Researcher: The starting design is a 65-residue minibinder against a lysozyme from Pseudomonadota.

The target sequence is: MTKTSNSGVDLIKSFEGLRLRAYLCPARIWTIGYGHTKSVTRGDEINQAKASSLLREDLKWAEGAVEKYISVPLTSNQHAALVSFTFNLGAGALKKSTLRKRLNAGNYKAAAKELLKWNKARNSKGRLVVLSGLTRRRIAEKKLFENSEVQLELPLAPSKVETKDTAKVNPWITLFKAIAALFTAHKK

The starting binder is: QLELSRAQFDRILRRYPRILRRLIAAWGGELFADDDDVDDIDFDDPEQRRRFDQRFLNRLLNYLQ

The two are predicted to dock like this:
Amino acid sequence: MTKTSNSGVDLIKSFEGLRLRAYLCPARIWTIGYGHTKSVTRGDEINQAKASSLLREDLKWAEGAVEKYISVPLTSNQHAALVSFTFNLGAGALKKSTLRKRLNAGNYKAAAKELLKWNKARNSKGRLVVLSGLTRRRIAEKKLFENSEVQLELPLAPSKVETKDTAKVNPWITLFKAIAALFTAHKK
Amino acid sequence: QLELSRAQFDRILRRYPRILRRLIAAWGGELFADDDDVDDIDFDDPEQRRRFDQRFLNRLLNYLQ
């Protein structure tokens, strides 16, 4: 299971906020650190190093959800953006999202746009409203997702112009043709 | 033109799933740019995943003609 990069953890920390003393969240759950709730009781205190360690532990379920629900390769930055998204919104949000469907179909650009749509929460009257904090977080996650500084080992799909004779032979195309030939012995 | 039967697609999907995922990553944005067909796929349903993979391979074969 892929661990979230340090830049991804830093992005999550920047949005989750830090509390070193246990507090009761609005849902009446004892909470500490960067949103940690397991085995937290009134009066608990931790230092920042422990808060960071607890966050790494708590990220494991979001990392697991990304691994379970995303079937295409991810760069380190793409992985970190999706872990941040999932940690914030829950595994169910990733599971049902159009983002997941477009990403699993290989449309990374369309998936990046879908991040921006997840910027709403219900107010006290039950109305779904845009929250500027969620918008800022989704923009930061999209920017991280689109950052291409990680190695690109995937074959690039050529443009329609590049599918002509203007590009080098794509080794994935060659492999696909070889695989297909194994199964089509007598085409007549 | 190569044409693959359902059984041949199923064998490719089982034997080379990692390679298939890499081909989808490379070509899926081109082949599914107007994505009405993918937005209603339940990727948790193994049969719907298999049908998507077969549709992808068919579109890629037709594209490479």
């Amino acid at each position: 299971m892929t661990k979230t990069s340090n830049s991804g953890v830093d992005l999550i920390k920047s949005f989750e906020g830090l509390r070193l003393r246990a507090y009761l969240c609005p849902a009446r759950i004892w909470t500490i650190g960067y949103g940690h709730t397991k085995s937290v009781t009134r009066g608990d205190e931790i230092n920042q190093a422990k808060a960071s360690s607890l966050l790494r532990e708590d990220l494991k379920w979001a990392e697991g959800a990304v691994e379970k629900y995303i079937s295409v390769p991810l760069t380190s930055n793409q992985h970190a953006a999706l872990v941040s998204f999932t940690f914030n919104l829950g595994a169910g949000a990733l599971k049902k999202s159009t983002l997941r469907k477009r990403l699993n179909a290989g449309n990374y650009k369309a998936a990046a746009k879908e991040l921006l749509k997840w910027n709403k929460a219900r107010n006290s009257k039950g109305r779904l409203v845009v929250l500027s904090g969620l918008t800022r977080r989704r923009i930061a996650e999209k920017k991280l997702f689109e950052n291409s500084e990680v190695q690109l080992e995937l074959p690039l799909a050529p443009s329609k112009v590049e599918t002509k004779d203007t590009a080098k032979v794509n080794p994935w195309i060659t492999l696909f043709k070889a695989i297909a030939a194994l199964f089509t012995a007598h085409k007549k | 033109q190569l044409e693959l039967s359902r059984a041949q697609f199923d064998r490719i999907l089982r034997r080379y799933p990692r390679i298939l995922r890499r081909l989808i990553a490379a070509w899926g944005g081109e082949l599914f740019a107007d994505d009405d067909d993918v937005d209603d796929i339940d990727f948790d349903d193994p049969e719907q995943r298999r049908r998507f993979d077969q549709r992808f391979l068919n579109r890629l074969l037709n594209y490479l003609q």

How does it sit?

Modeller: Every structure and outcome here is a computed prediction, not a measurement. The binder covers two patches. At one, its Ile24, Val38 and Phe52 gather around target Ala105, while its Asp39 and Asp44 pair with target arginines. At the other, binder residues including Ile12, Ile19, Leu23 and Leu57 meet a hydrophobic target helix bearing Trp172, Leu175, Phe176 and Ile179.

Researcher: What does the binder change I19E+W27Y do?

Modeller: Ile19 rests against target Trp172 and Leu175, and Trp27 against target Ala157, Pro158 and Ile173. The step is predicted to be helpful and becomes the current lead. The binder shifts, and neither new residue keeps a steady contact. Shedding those hydrophobic contacts may permit a better seating, but neither change can be credited alone.

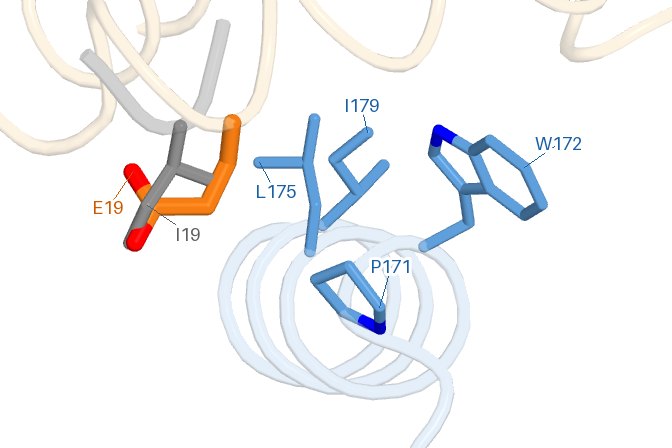
I19E is shown near target Trp172, Leu175 and Ile179, with the old side chain gray, the new one orange and target residues blue. Throughout, dashed lines are the polar contacts of just the one model drawn; a bond that most other predictions lack is treated as absent in the text.

Researcher: On that lead, what about E3Y+Q54K?

Modeller: Neither Glu3 nor Gln54 has a lasting partner on the target. The pair is predicted to be very harmful, leaving no reliable pose. The contacts don't explain why.

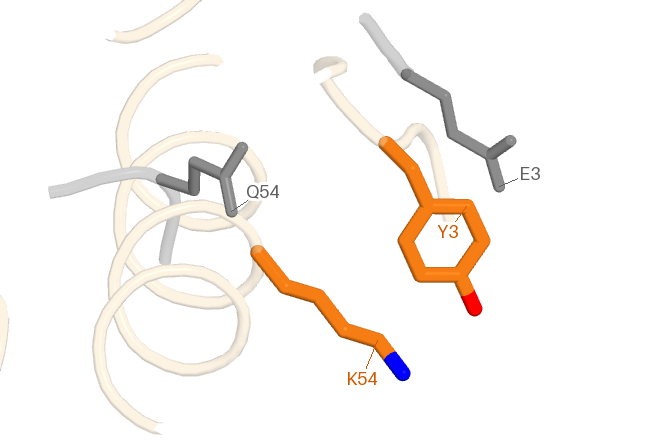
E3Y+Q54K is laid onto the lead's pose, with no target residue near enough to draw.

Researcher: And E3W+L4F?

Modeller: Glu3 and Leu4 lie in the binder's opening loop, without steady target contact. This is predicted to be strongly harmful, and the binder's placement becomes uncertain. Both aromatic replacements of Glu3 fare badly, which may indicate a preference there, though each has a companion change.

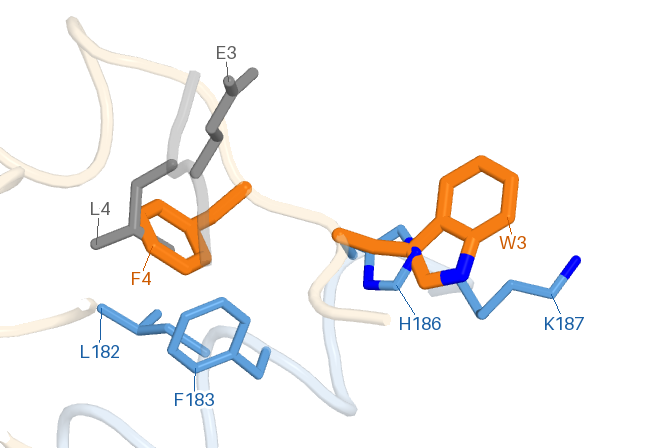
E3W+L4F is overlaid on the lead's pose near target Leu182, Phe183, His186 and Lys187.

Researcher: How does I24V+L61Q fare?

Modeller: Ile24, in the binder's second helix, presses on target Ala105. Leu61, in the fourth, has no steady contact in the current lead. The step is predicted to be very harmful, with no dependable pose. Valine may be too short to cover the alanine, or glutamine may disturb the binder's own packing.

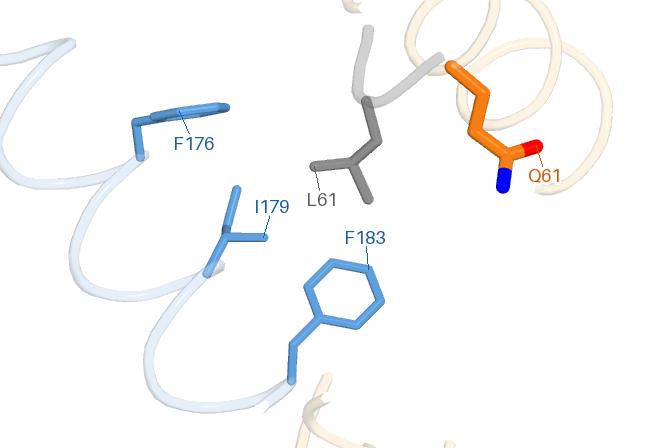
L61Q is placed on the lead's pose beside target Phe176, Ile179 and Phe183.

Researcher: What about G28I+L61F?

Modeller: Gly28, in the second helix, grazes target Ala105, Gly106 and Asn107, while Leu61 still lacks a steady partner. These changes are predicted to be severely harmful, and no clear arrangement emerges. A branched side chain may not fit where glycine lets the chains approach.

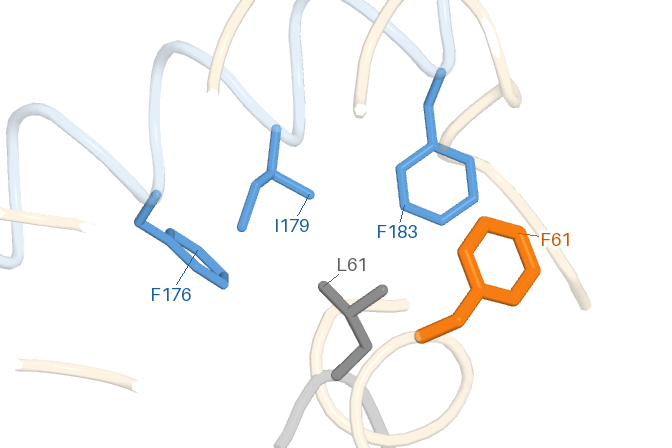
L61F is laid onto the lead's pose near target Phe176, Ile179 and Phe183.

Researcher: What happens with R21S+F43D?

Modeller: Arg21, in the second helix, leans on target Ser71, and loop residue Phe43 lies against target Lys101 and Asn104. Replacing them is predicted to be very harmful, leaving the pose unresolved. Aspartate might seem suited to a lysine, but both replacements probably sacrifice packing surface.

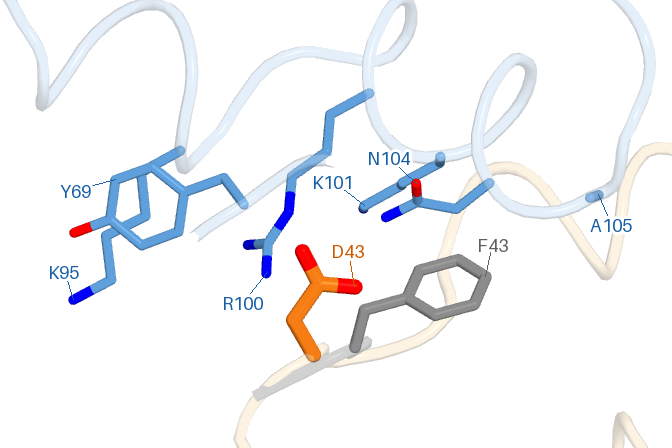
F43D is overlaid on the lead's pose near target Arg100, Lys101 and Asn104.

Researcher: And L4I+A33D?

Modeller: Both are in binder loops: Leu4 has no steady contact, and Ala33 brushes target Asn107. The combination is predicted to be highly harmful, with no trustworthy placement. A charge at the interface rim could be costly, but such faint contacts explain little.

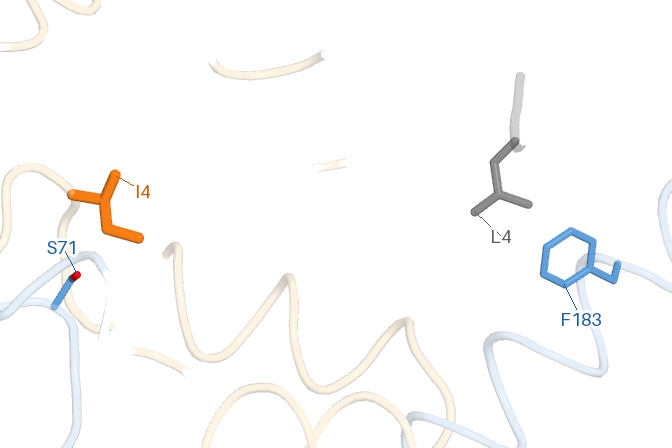
L4I is set on the lead's pose with target Ser71 and Phe183.

Researcher: What does D39N+D44Q do?

Modeller: Asp39, in the third helix, makes a salt bridge with target Arg102 and a backbone hydrogen bond to target Lys101. Loop residue Asp44 pairs with target Arg100. The step is predicted to be strongly harmful, and the binder finds no convincing position. Amides can hydrogen bond but cannot form salt bridges, so lost charge pairing at one or both sites is the likely cause.

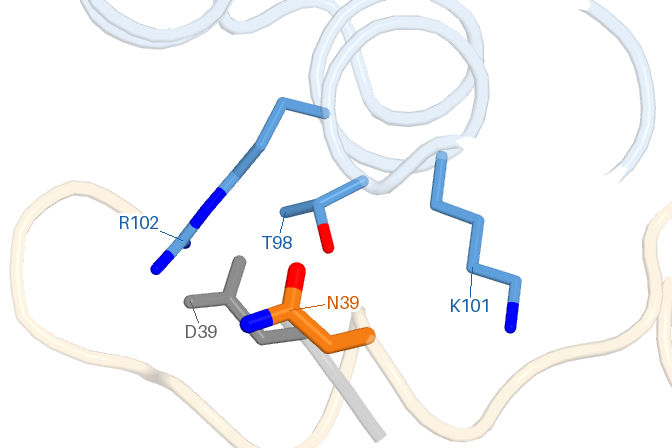
D39N is shown with target Thr98, Lys101 and Arg102.

Researcher: How about I12M+Y16M?

Modeller: In the current lead, Ile12 of the first helix touches target Leu175, while loop residue Tyr16 has no steady contact. The methionines are predicted to be very harmful, giving no reliable pose. Their flexible chains may support the interface or the fold less well.

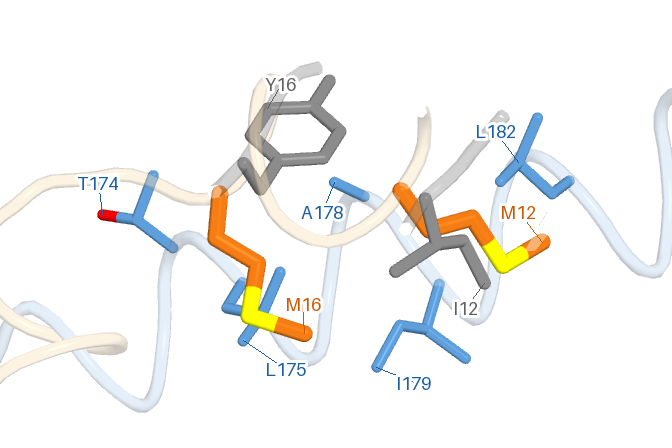
I12M+Y16M is laid onto the lead's pose near target Leu175, Ala178 and Ile179.

Researcher: And V38Q+I41D?

Modeller: Val38, in the third helix, sits on target Ala105, and loop residue Ile41 skims target Lys101. This pair is predicted to be severely harmful, with placement uncertain. Polar groups probably suit the hydrophobic cluster around that alanine poorly.

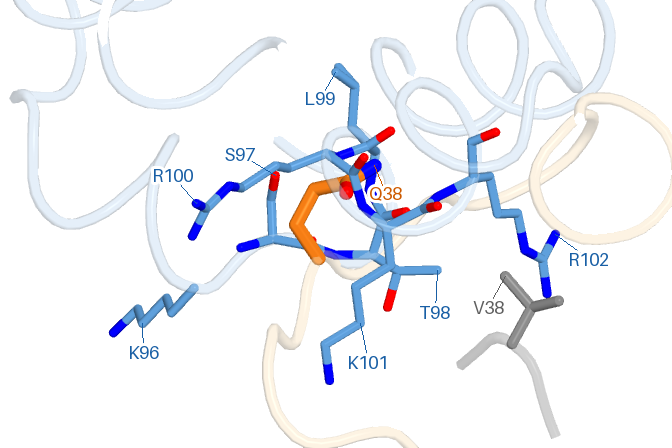
V38Q is overlaid on the lead's pose beside target residues Lys96 through Arg102.

Researcher: What comes of F52Y+D53Y?

Modeller: In the fourth helix, Phe52 meets target Ala105, while Asp53 has no steady target partner. The tyrosines are predicted to be very harmful, and no firm pose results. A buried hydroxyl at position 52 might be responsible, though losing Asp53 could also matter.

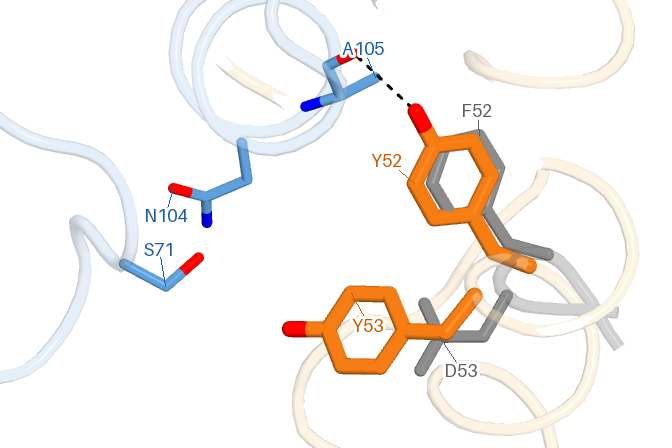
F52Y+D53Y is shown with target Ser71, Asn104 and Ala105.

Researcher: What about E19F+D44L?

Modeller: Glu19 holds no steady contact, and Asp44 forms its salt bridge with target Arg100. The step is predicted to be highly harmful, without a credible pose. This fits a need for the acid at 44, although restoring a hydrophobic residue at 19 may contribute.

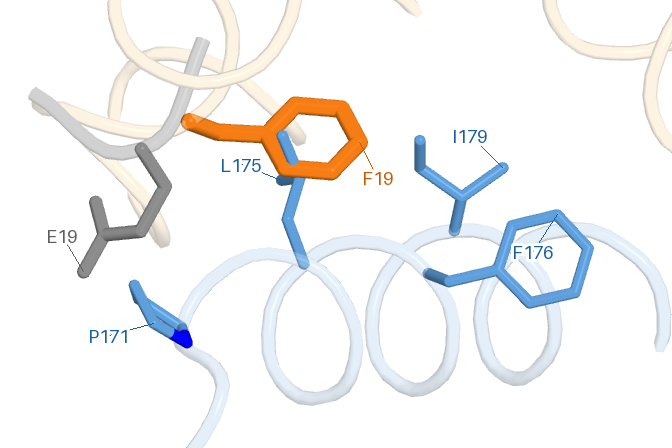
E19F is placed on the lead's pose near target Leu175, Phe176 and Ile179.

Researcher: And I12W+R22L?

Modeller: Ile12 touches target Leu175, and Arg22, in the second helix, just reaches target Pro73. This is predicted to be helpful, so both changes join the current lead. Trp12 spans target Trp172, Leu175 and Ile179, Leu22 lightly brushes target Pro73 and Leu182, and binder Glu19 now rests on target Ile179. The broad, rigid ring plausibly covers this hydrophobic helix better than isoleucine or methionine, though its effect isn't isolated.

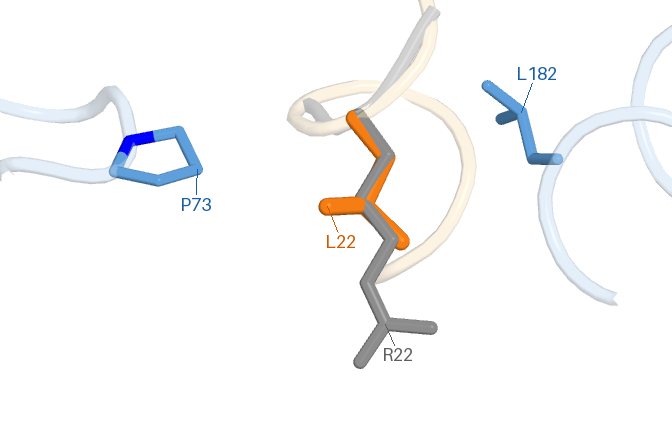
R22L is shown near target Pro73 and Leu182, with the old binder laid onto the new pose.

Researcher: From there, what does L2A+L57P do?

Modeller: Leu2, in the opening loop, grazes target Val169 and Pro171, while Leu57, in the fourth helix, lies against target Leu175. The pair is predicted to be very harmful, leaving no dependable pose. Proline lacks a backbone amide hydrogen and probably disrupts that binder helix.

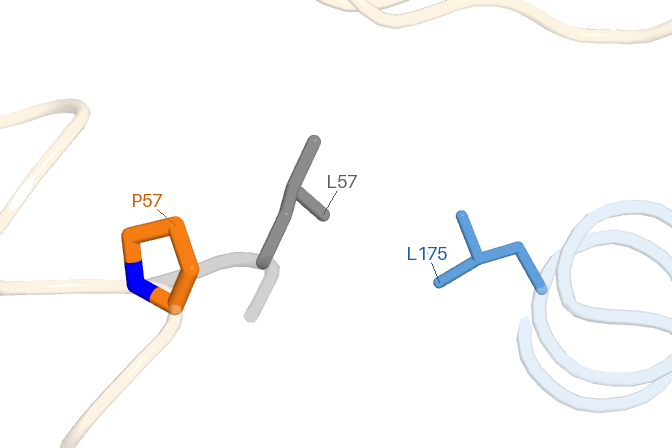
L57P is overlaid on the lead's pose beside target Leu175.

Researcher: How does I41L+F52R fare?

Modeller: Ile41 lightly touches target Lys101, and Phe52 covers target Ala105. These changes are predicted to be strongly harmful, with the pose undetermined. Arginine would bring positive charge into a hydrophobic cluster beside basic target residues. Together with the tyrosine variant, this suggests position 52 prefers a nonpolar side chain.

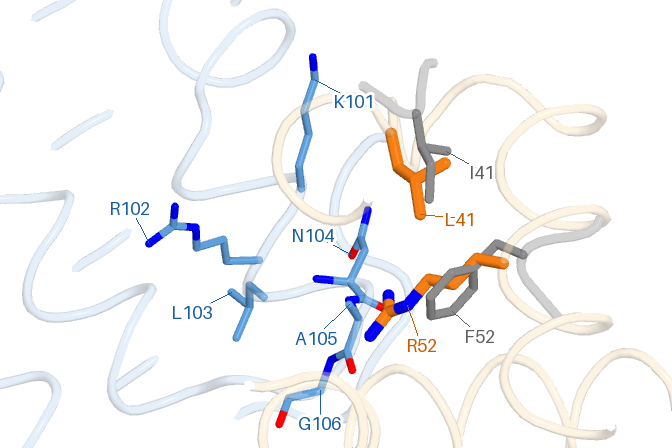
I41L+F52R is laid onto the lead's pose near target Lys101, Arg102 and Ala105.

Researcher: What about L13Q+R49V?

Modeller: Leu13, in the first helix, has no steady target contact. Arg49, in the fourth, hydrogen bonds to target Ser71 but sits near target Arg100. The step is predicted to be helpful and is carried forward. Neither new residue contacts the target steadily. Relief of repulsion between the arginines may outweigh the lost hydrogen bond, although Gln13 could contribute.

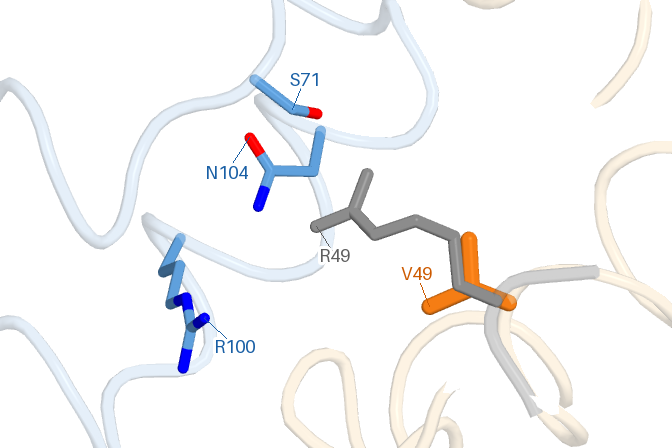
R49V is shown with target Ser71, Arg100 and Asn104.

Researcher: Which design is best overall?

Modeller: The one carrying I12W+L13Q+I19E+R22L+W27Y+R49V. It is predicted to be far better than the start, with a confidently modelled interface.

Its sequence is: QLELSRAQFDRWQRRYPRELRLLIAAYGGELFADDDDVDDIDFDDPEQVRRFDQRFLNRLLNYLQ

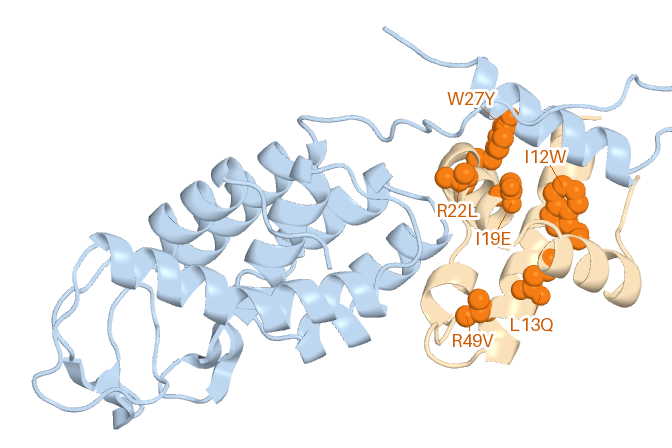
The final complex shows the target in pale blue and the binder in pale orange, with side chains that differ from the start as orange spheres.

Researcher: What does this target want from a binder?

Modeller: The predictions favor nonpolar cover for target Ala105, supplied by binder Ile24, Val38 and Phe52. Nearby, binder Ala25 fits against target Pro73 and Tyr108, and binder Gly29 makes a backbone hydrogen bond with target Gly106. They favor acids at binder positions 39 and 44, facing target Arg102 and Arg100, an aromatic at 43 against target Lys101 and Asn104, and a long side chain at 21 against target Ser71.

On the target's hydrophobic helix, they favor broad coverage by binder Trp12 and leucines 23, 57, 61 and 64, supported by binder Leu4, Arg11 and Glu19.

They argue against polar groups around target Ala105, neutralizing the paired acids, positive charge near target Arg100, bulk at binder position 28 and proline in the fourth helix. Because every change comes with a partner, each single-position preference remains an inference.